The starting design is a nanobody of 124 residues, and the model finds no reliable way to seat it on its target, a bacterial sigma-70 family RNA polymerase sigma factor (possibly just one domain of it).

Target sequence: MSADVTANPPAREDTPESTDAVVDRVVVQQTLDQLGPPQDEILRMAYTEDLPLKTIAERLDMPLGTVKSHIHRGLARMRKSLEVHND

Starting nanobody: QVQLQESGGGLVQAGGSLRLSCAASGRISILRAMGWFRQAPGKEREFVAAVRWSDGRTYYADSVKGRFTISRDNAKNTVFLQMNSLKPEDTAVYYCAGFLLNIAESFGEDAAYWGKGTQVTVSS

Co-folded model of the target and the binder:
Amino acid sequence: MSADVTANPPAREDTPESTDAVVDRVVVQQTLDQLGPPQDEILRMAYTEDLPLKTIAERLDMPLGTVKSHIHRGLARMRKSLEVHND
Amino acid sequence: QVQLQESGGGLVQAGGSLRLSCAASGRISILRAMGWFRQAPGKEREFVAAVRWSDGRTYYADSVKGRFTISRDNAKNTVFLQMNSLKPEDTAVYYCAGFLLNIAESFGEDAAYWGKGTQVTVSS
């Protein structure tokens, strides 16, 4: 019986997906890979996993201010990279 | 290619209301949040409100909490800013913004895309 609820996965997160959404996801992941540590991990947690900054800071044993600084710089790099791919 | 187009600005008496709309087009699936900034003459652009695209969670500047409401219509890729109890201090050009992240602490500096702006004028 489904009383144990079979974990509701973070289900339906991407169904149905359009072709544009699939391409955009790939471009974002490539951009994240280019950031390098620790920004790649931090921004992946924030962008892909949707984690709060406090949680990211705790998981990485990093001061919250340092996390914010990396995100600020990493976002600037992401935005610039994504502008190139907008053509 | 993310394009943002605002509408709904205008002139209103103090205490009145306006509703702003922002339509997004292009590569909008990369956005994680959309929101609004404003810039009054002689002042720096400041954050007003944002809504997270995935779950609808909302964030507001302290100066507008309780008076402004941000909402969205996913079917049209549009966000709205309902502005109630308007004050002369709310007079500004309001800009729609698209964000790559939904980090409230960084919204002011981290918007990736901007609209052209719509003027809101609140007469005293």

All structures and outcomes here are computed by a model that predicts and scores the interface, and none has been checked by experiment. Residues are numbered sequentially along each chain, not by an antibody scheme. Each mutant is made from and compared with the reference, the best design so far, which at first is the starting nanobody.

## Mutant 1

What happens with R to I at position 32 in CDR1, together with A to K at position 112 in CDR3?

Prediction: The mutant scores below the reference and is set aside. One positive charge is removed and another added, but neither design has a dependable pose, so contacts cannot explain the drop.

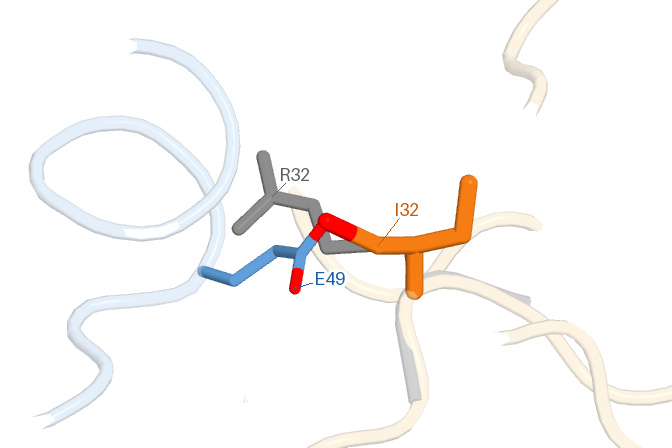
R to I at position 32 near target E49, with the old binder overlaid on the new pose; the old side chain is gray, the new one orange and target residues blue. In every panel, a dashed line is a polar contact in that particular model; the text goes by what most predictions agree on, which may be fewer bonds.

## Mutant 2

How does CDR3 take L to P at position 101 and N to D at position 102?

Prediction: By the model, this mutant is less likely to bind. Proline restricts the backbone and aspartate adds charge, but with the pose still unsettled, neither can be blamed.

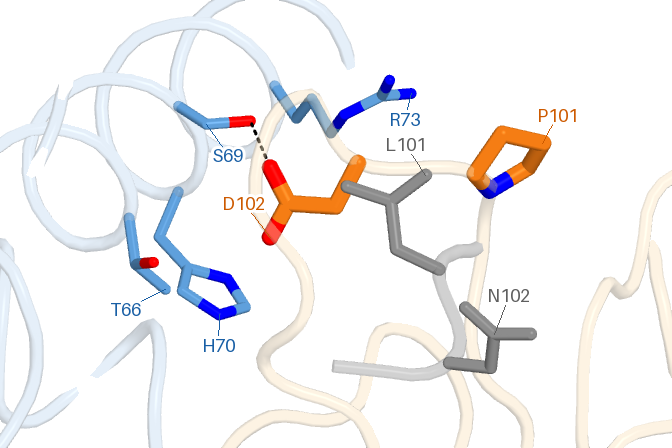
L to P at position 101 and N to D at position 102, with the old binder overlaid on the new pose, near target T66, S69, H70 and R73.

## Mutant 3

What does D to Y at position 110 in CDR3 do?

Prediction: The mutant scores above the reference and replaces it. A confident pose appears, with binder Y110 lying against target L53, I71, H72 and L75. This largely hydrophobic helical surface probably suits a broad aromatic ring better than a short, charged aspartate, which is costly to bury.

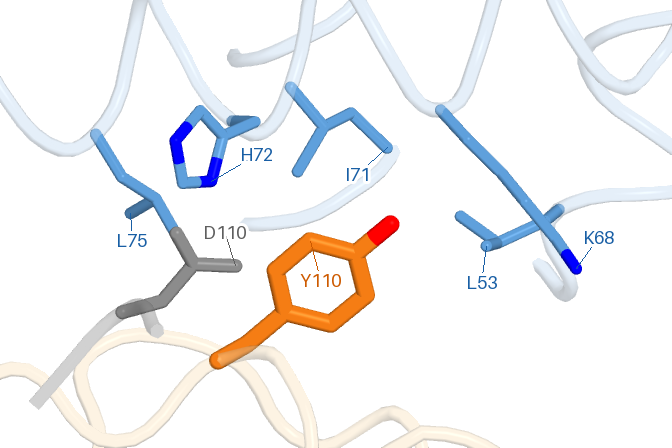
D to Y at position 110, with target L53, K68, I71, H72 and L75.

## Mutant 4

How does CDR3 fare with L to V at position 100 and Y to V at position 110?

Prediction: It is inferior by the score, and the pose becomes uncertain again. In the reference, binder L100 rests on target L75 and M78, while Y110 covers its neighboring patch. Valine is hydrophobic but may be too short for either job; the two substitutions cannot be separated here.

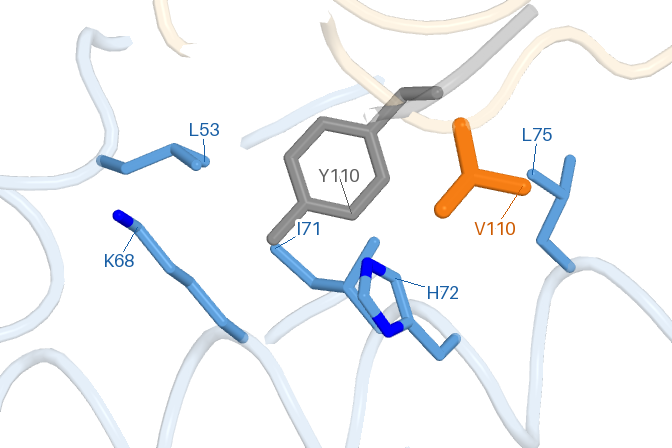
Y to V at position 110, with target L53, K68, I71, H72 and L75.

## Mutant 5

What follows from L to I at position 101 in CDR3?

Prediction: The score is about level, so the reference stays. Binder L101 touches target A46, Y47 and L75; isoleucine trades Y47 for I71. Binder R27 also loses a hydrogen bond to target N86, and binder I103 leaves target L53. This nonpolar site seems to accept either shape.

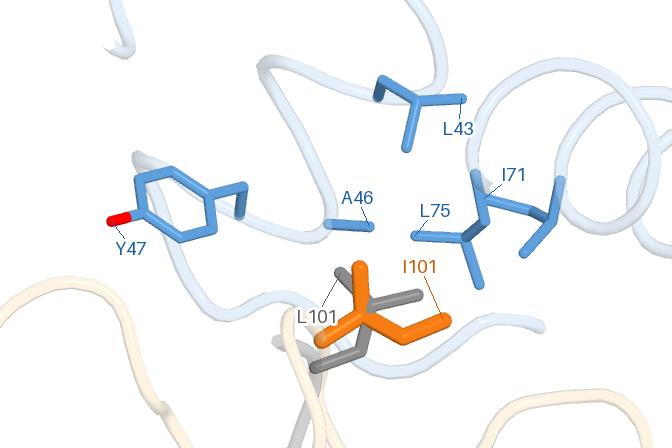
L to I at position 101, with target L43, A46, Y47, I71 and L75.

## Mutant 6

What comes of I to D at position 28 in CDR1 and S to I at position 54 in CDR2?

Prediction: The mutant is about as likely to bind, by the model, and is not kept. Binder position 28 loses a glancing contact with target D24, and position 54 only grazes target D50 before and after. Both seem peripheral. The pose shifts and adds contacts, including binder L100 with target Y47, to no net benefit.

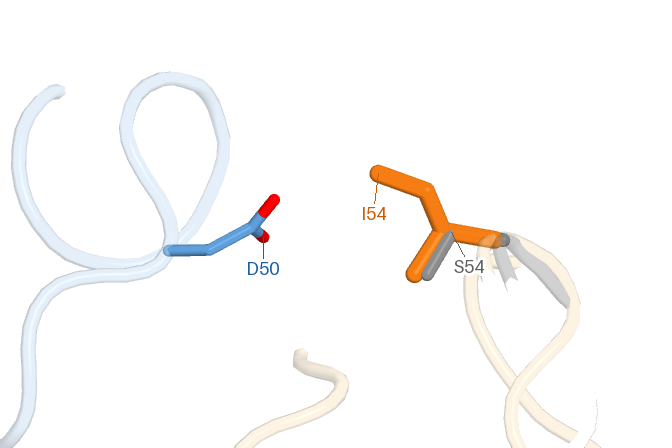
S to I at position 54, with target D50.

## Mutant 7

How do N to Q at position 102 and Y to F at position 113, both in CDR3, compare with the reference?

Prediction: The two designs score much alike, and the reference stands. Binder Q102 keeps the hydrogen bond to target D50, and binder F113 still leans on target R79. Retaining an amide and a ring apparently preserves both roles. A shifted pose adds a salt bridge from binder R32 to target D50 without lifting the score.

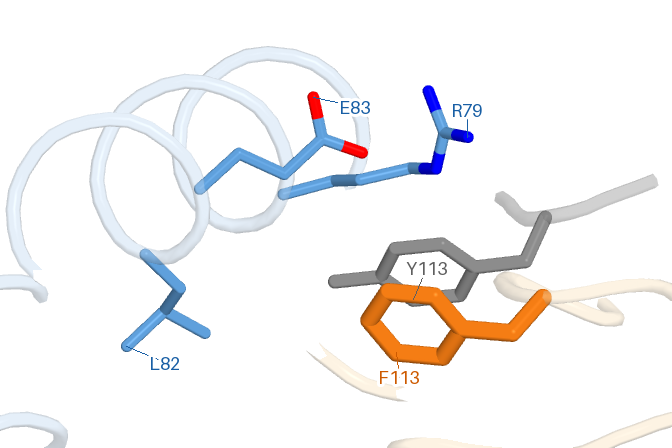
Y to F at position 113, with target R79, L82 and E83.

## Mutant 8

What is the effect of R to G at position 32 in CDR1 with S to R at position 54 in CDR2?

Prediction: By the score it is a draw, so neither is carried forward. Glycine gives up binder R32's packing and hydrogen bond with target Y47. The new binder R54, however, hydrogen-bonds to the Y47 backbone and forms a salt bridge with target D50. The pose shifts, exchanging other contacts too. One arginine may be standing in for the other.

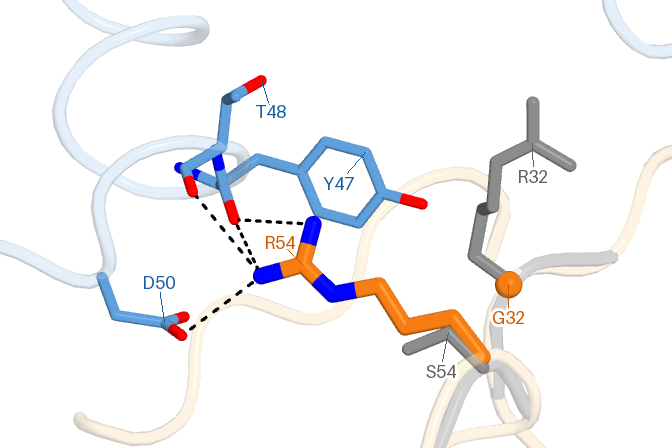
S to R at position 54 and R to G at position 32, with the old binder overlaid on the new pose, near target Y47, T48 and D50.

## Mutant 9

Where do S to N at position 29 in CDR1 and A to T at position 112 in CDR3 leave the design?

Prediction: The mutant is far superior by the score and becomes the reference. Binder S29 already touches target A21 and hydrogen-bonds to target D24. N29 keeps both contacts, packs against D24 and adds a hydrogen bond to it from its own backbone. Binder T112 rests on target R79, which alanine hardly reaches. Slightly larger side chains plausibly improve both fits, though the credit cannot be divided. Binder R27's bond to target N86 is lost.

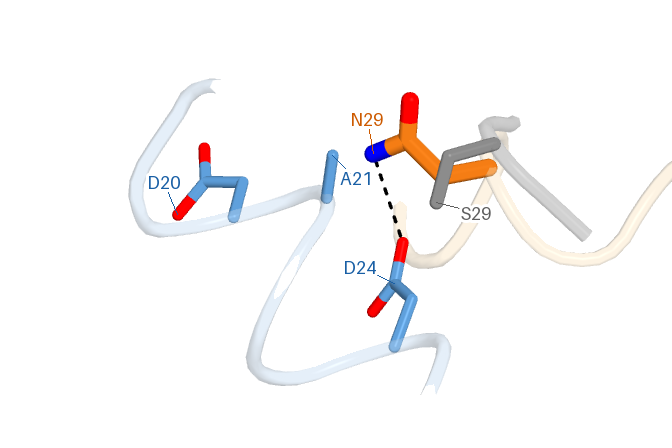
S to N at position 29, with target D20, A21 and D24.

## Mutant 10

What does Y to T at position 110 in CDR3 bring?

Prediction: The model rates this mutant less likely to bind. Binder Y110 spans target I71, H72 and L75, whereas threonine reaches only L75. This lone substitution supports the idea that the patch needs a large side chain, and that simply lacking aspartate's charge is not enough.

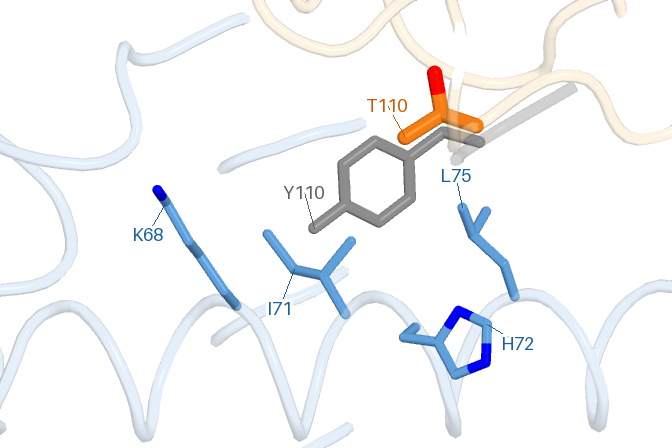
Y to T at position 110, with target K68, I71, H72 and L75.

## Mutant 11

How does the design respond to R to F at position 27 in CDR1?

Prediction: It scores far below the reference. Binder R27 packs on target D24 and V27, forms a salt bridge with D24 and hydrogen-bonds to the backbone of target H85. Phenylalanine keeps the packing and touches target N86, but can make neither polar link. The pose shifts, costing binder N29 its backbone bond to D24 and binder L100 its contact with target M78. Bulk alone appears unable to replace arginine's charge and hydrogen bonding.

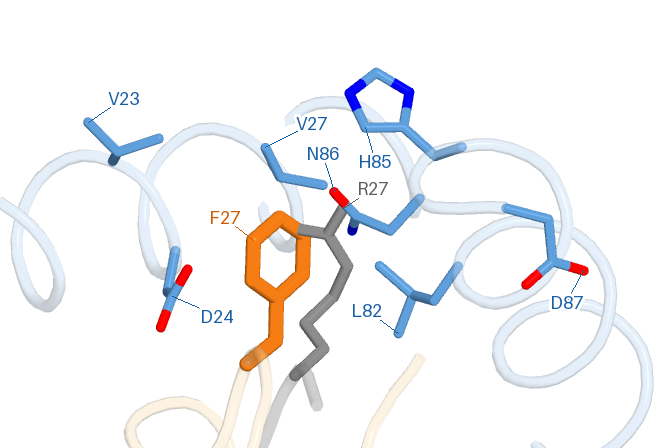
R to F at position 27, with target D24, V27, H85 and N86.

## Mutant 12

What results from L to V at position 101 and E to A at position 109, both in CDR3?

Prediction: The mutant is far more likely to bind, by the model, and is the new reference. Binder V101 keeps only target L75, letting go of A46 and Y47, and A109 loses glutamate's faint contact with target H72.

In the shifted pose, binder N102 leaves target D50, forms a backbone-to-backbone hydrogen bond with target A46 and bonds to the target T48 backbone. Binder R52 now packs on D50, while binder I103 leaves target L53. Smaller side chains may let CDR3 settle against the target's backbone, although neither substitution is tested alone.

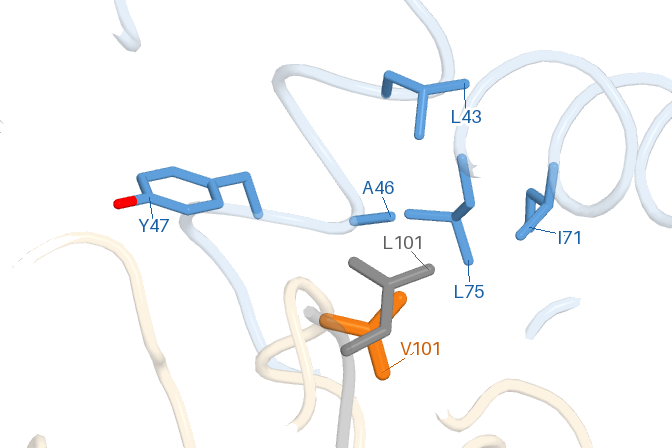
L to V at position 101, with target L43, A46, Y47, I71 and L75.

## Mutant 13

What happens with R to K at position 32 in CDR1 and W to L at position 53 in CDR2?

Prediction: This mutant is far inferior by the score. Like arginine, binder K32 packs on target Y47 and bonds to its backbone, and binder position 53 has no lasting target contact either way. The losses lie elsewhere: binder R52's packing and salt bridge with target D50, and binder N102's backbone bond with target A46. Extra packing by binder V101 and I103 does not compensate. Either substitution might disturb how the loops support one another.

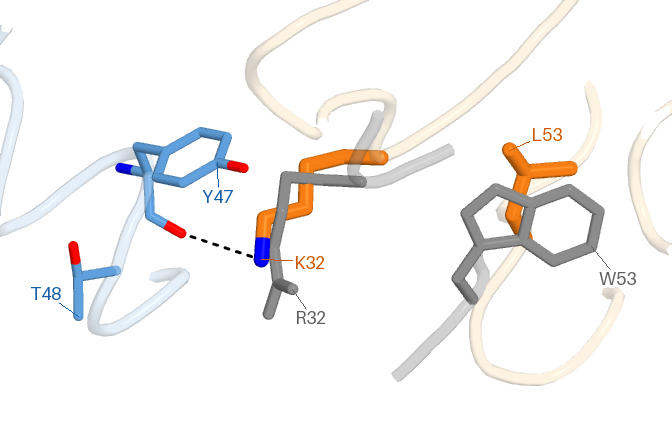
R to K at position 32 and W to L at position 53, with target Y47 and T48.

## Mutant 14

How does CDR1 fare with I to V at position 28 and R to K at position 32?

Prediction: The score falls far below that of the reference. Binder position 28 still just brushes target D24, and K32 retains the contacts with target Y47. Yet the pose shifts, again breaking the links from binder R52 to target D50 and from binder N102 to target A46. The repetition points toward lysine as the cause.

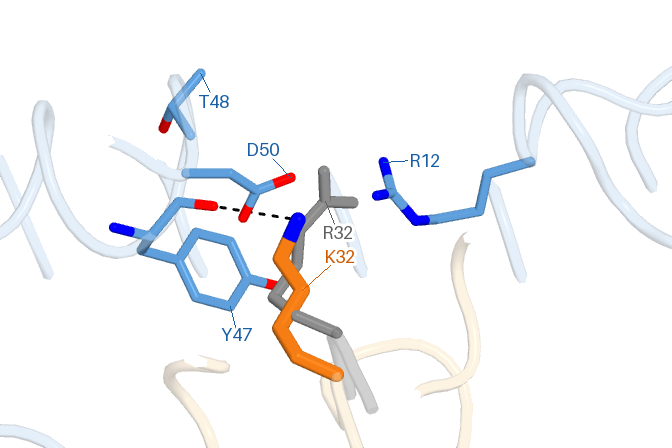
R to K at position 32, with target R12, Y47, T48 and D50.

## Mutant 15

What do R to K at position 32 in CDR1 and E to L at position 105 in CDR3 do together?

Prediction: By the model, binding is far less likely. Binder E105 packs on target L53 and hydrogen-bonds to its backbone; leucine cannot make that bond and loses steady contact altogether. Binder K32 still touches target Y47 but no longer bonds to it. As the pose shifts, binder N102 abandons the backbone of target A46 and T48 and returns to D50. Both substitutions may contribute.

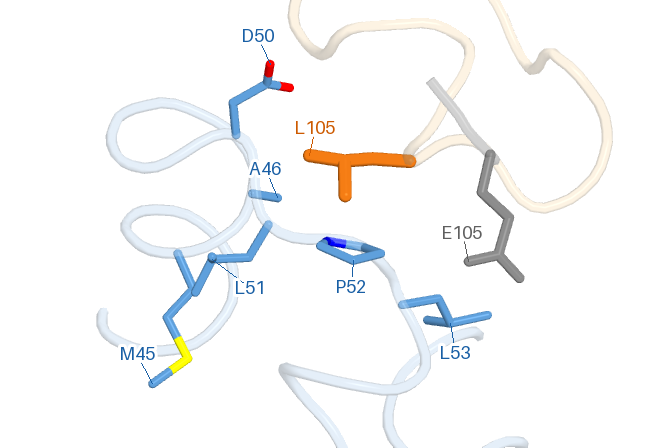
E to L at position 105, with target A46, D50, L51, P52 and L53.

## Mutant 16

What follows from D to N at position 55 and T to V at position 58, both in CDR2?

Prediction: The mutant scores below the reference. Neither binder position holds a steady target contact before or after. Binder Y110 loses a hydrogen bond to the backbone of target K68, but the contacts do not show why these substitutions would cause that.

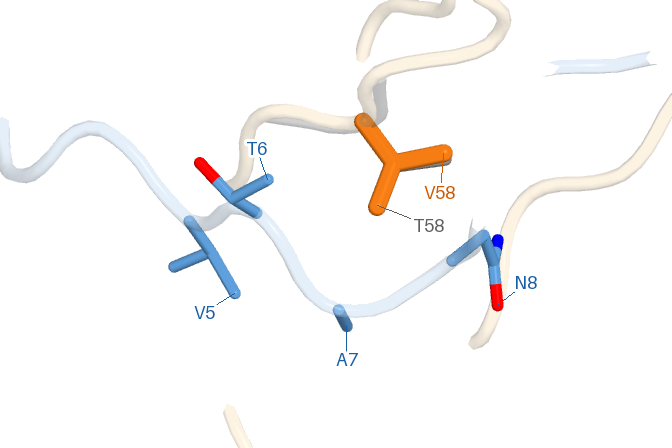
T to V at position 58, with target V5, T6, A7 and N8.

## Mutant 17

What is the outcome of I to F at position 28 and R to K at position 32, both in CDR1?

Prediction: By the score, the mutant is far inferior. Binder F28 only skims target D24, as isoleucine does, and K32 keeps the contacts with target Y47. Binder N102 loses its bonds to the backbone of target A46 and T48, and binder R52 stops packing on target D50.

Every mutant with K32 drops sharply and loses the A46 bond, though lysine never appears alone. Arginine's broader, branched tip may help hold this arrangement together. Glycine is tolerated in mutant 8, but that is in an earlier pose and with another arginine supplied nearby.

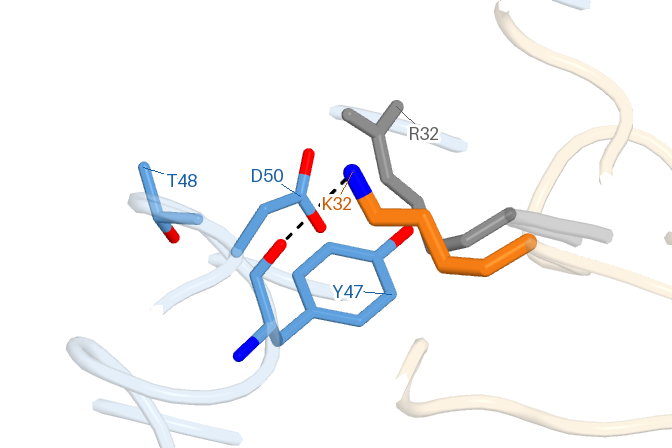
R to K at position 32, with target Y47, T48 and D50.

## The best design

Mutant 12 is the best overall, scoring far above the starting nanobody with a confidently predicted interface. It carries S to N at position 29, L to V at position 101, E to A at position 109, D to Y at position 110 and A to T at position 112.

Final nanobody: QVQLQESGGGLVQAGGSLRLSCAASGRINILRAMGWFRQAPGKEREFVAAVRWSDGRTYYADSVKGRFTISRDNAKNTVFLQMNSLKPEDTAVYYCAGFLVNIAESFGAYATYWGKGTQVTVSS

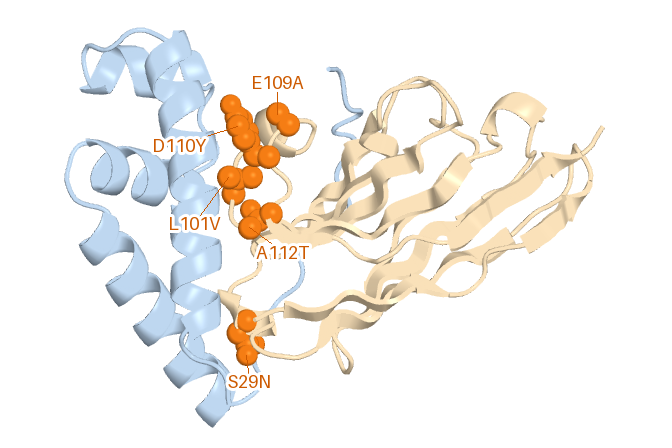
The whole final complex, with the target pale blue, the binder pale orange and side chains that differ from the start as orange spheres.

## What this target wants

The predictions favor a large aromatic residue at binder position 110, covering target I71, H72 and L75, with binder L100 and V101 extending the hydrophobic contact around L75. Near target D24, they favor a positive charge and hydrogen-bond donors, supplied by binder R27 and N29. Positions 110 and 27 have the firmest evidence, since each is changed alone.

Along target A46 to L53, the favored arrangement has binder N102 and E105 hydrogen-bonding to the backbone, R32 against target Y47 and R52 paired with target D50. The small V101 and A109 are favored as a pair, as are N29 and T112, with T112 joining binder Y113 against target R79.

The predictions argue against a short side chain at binder position 110, phenylalanine at 27 and probably lysine at 32. They also counsel against trading polar links for extra hydrophobic packing, or assuming that residues without target contacts are free to change.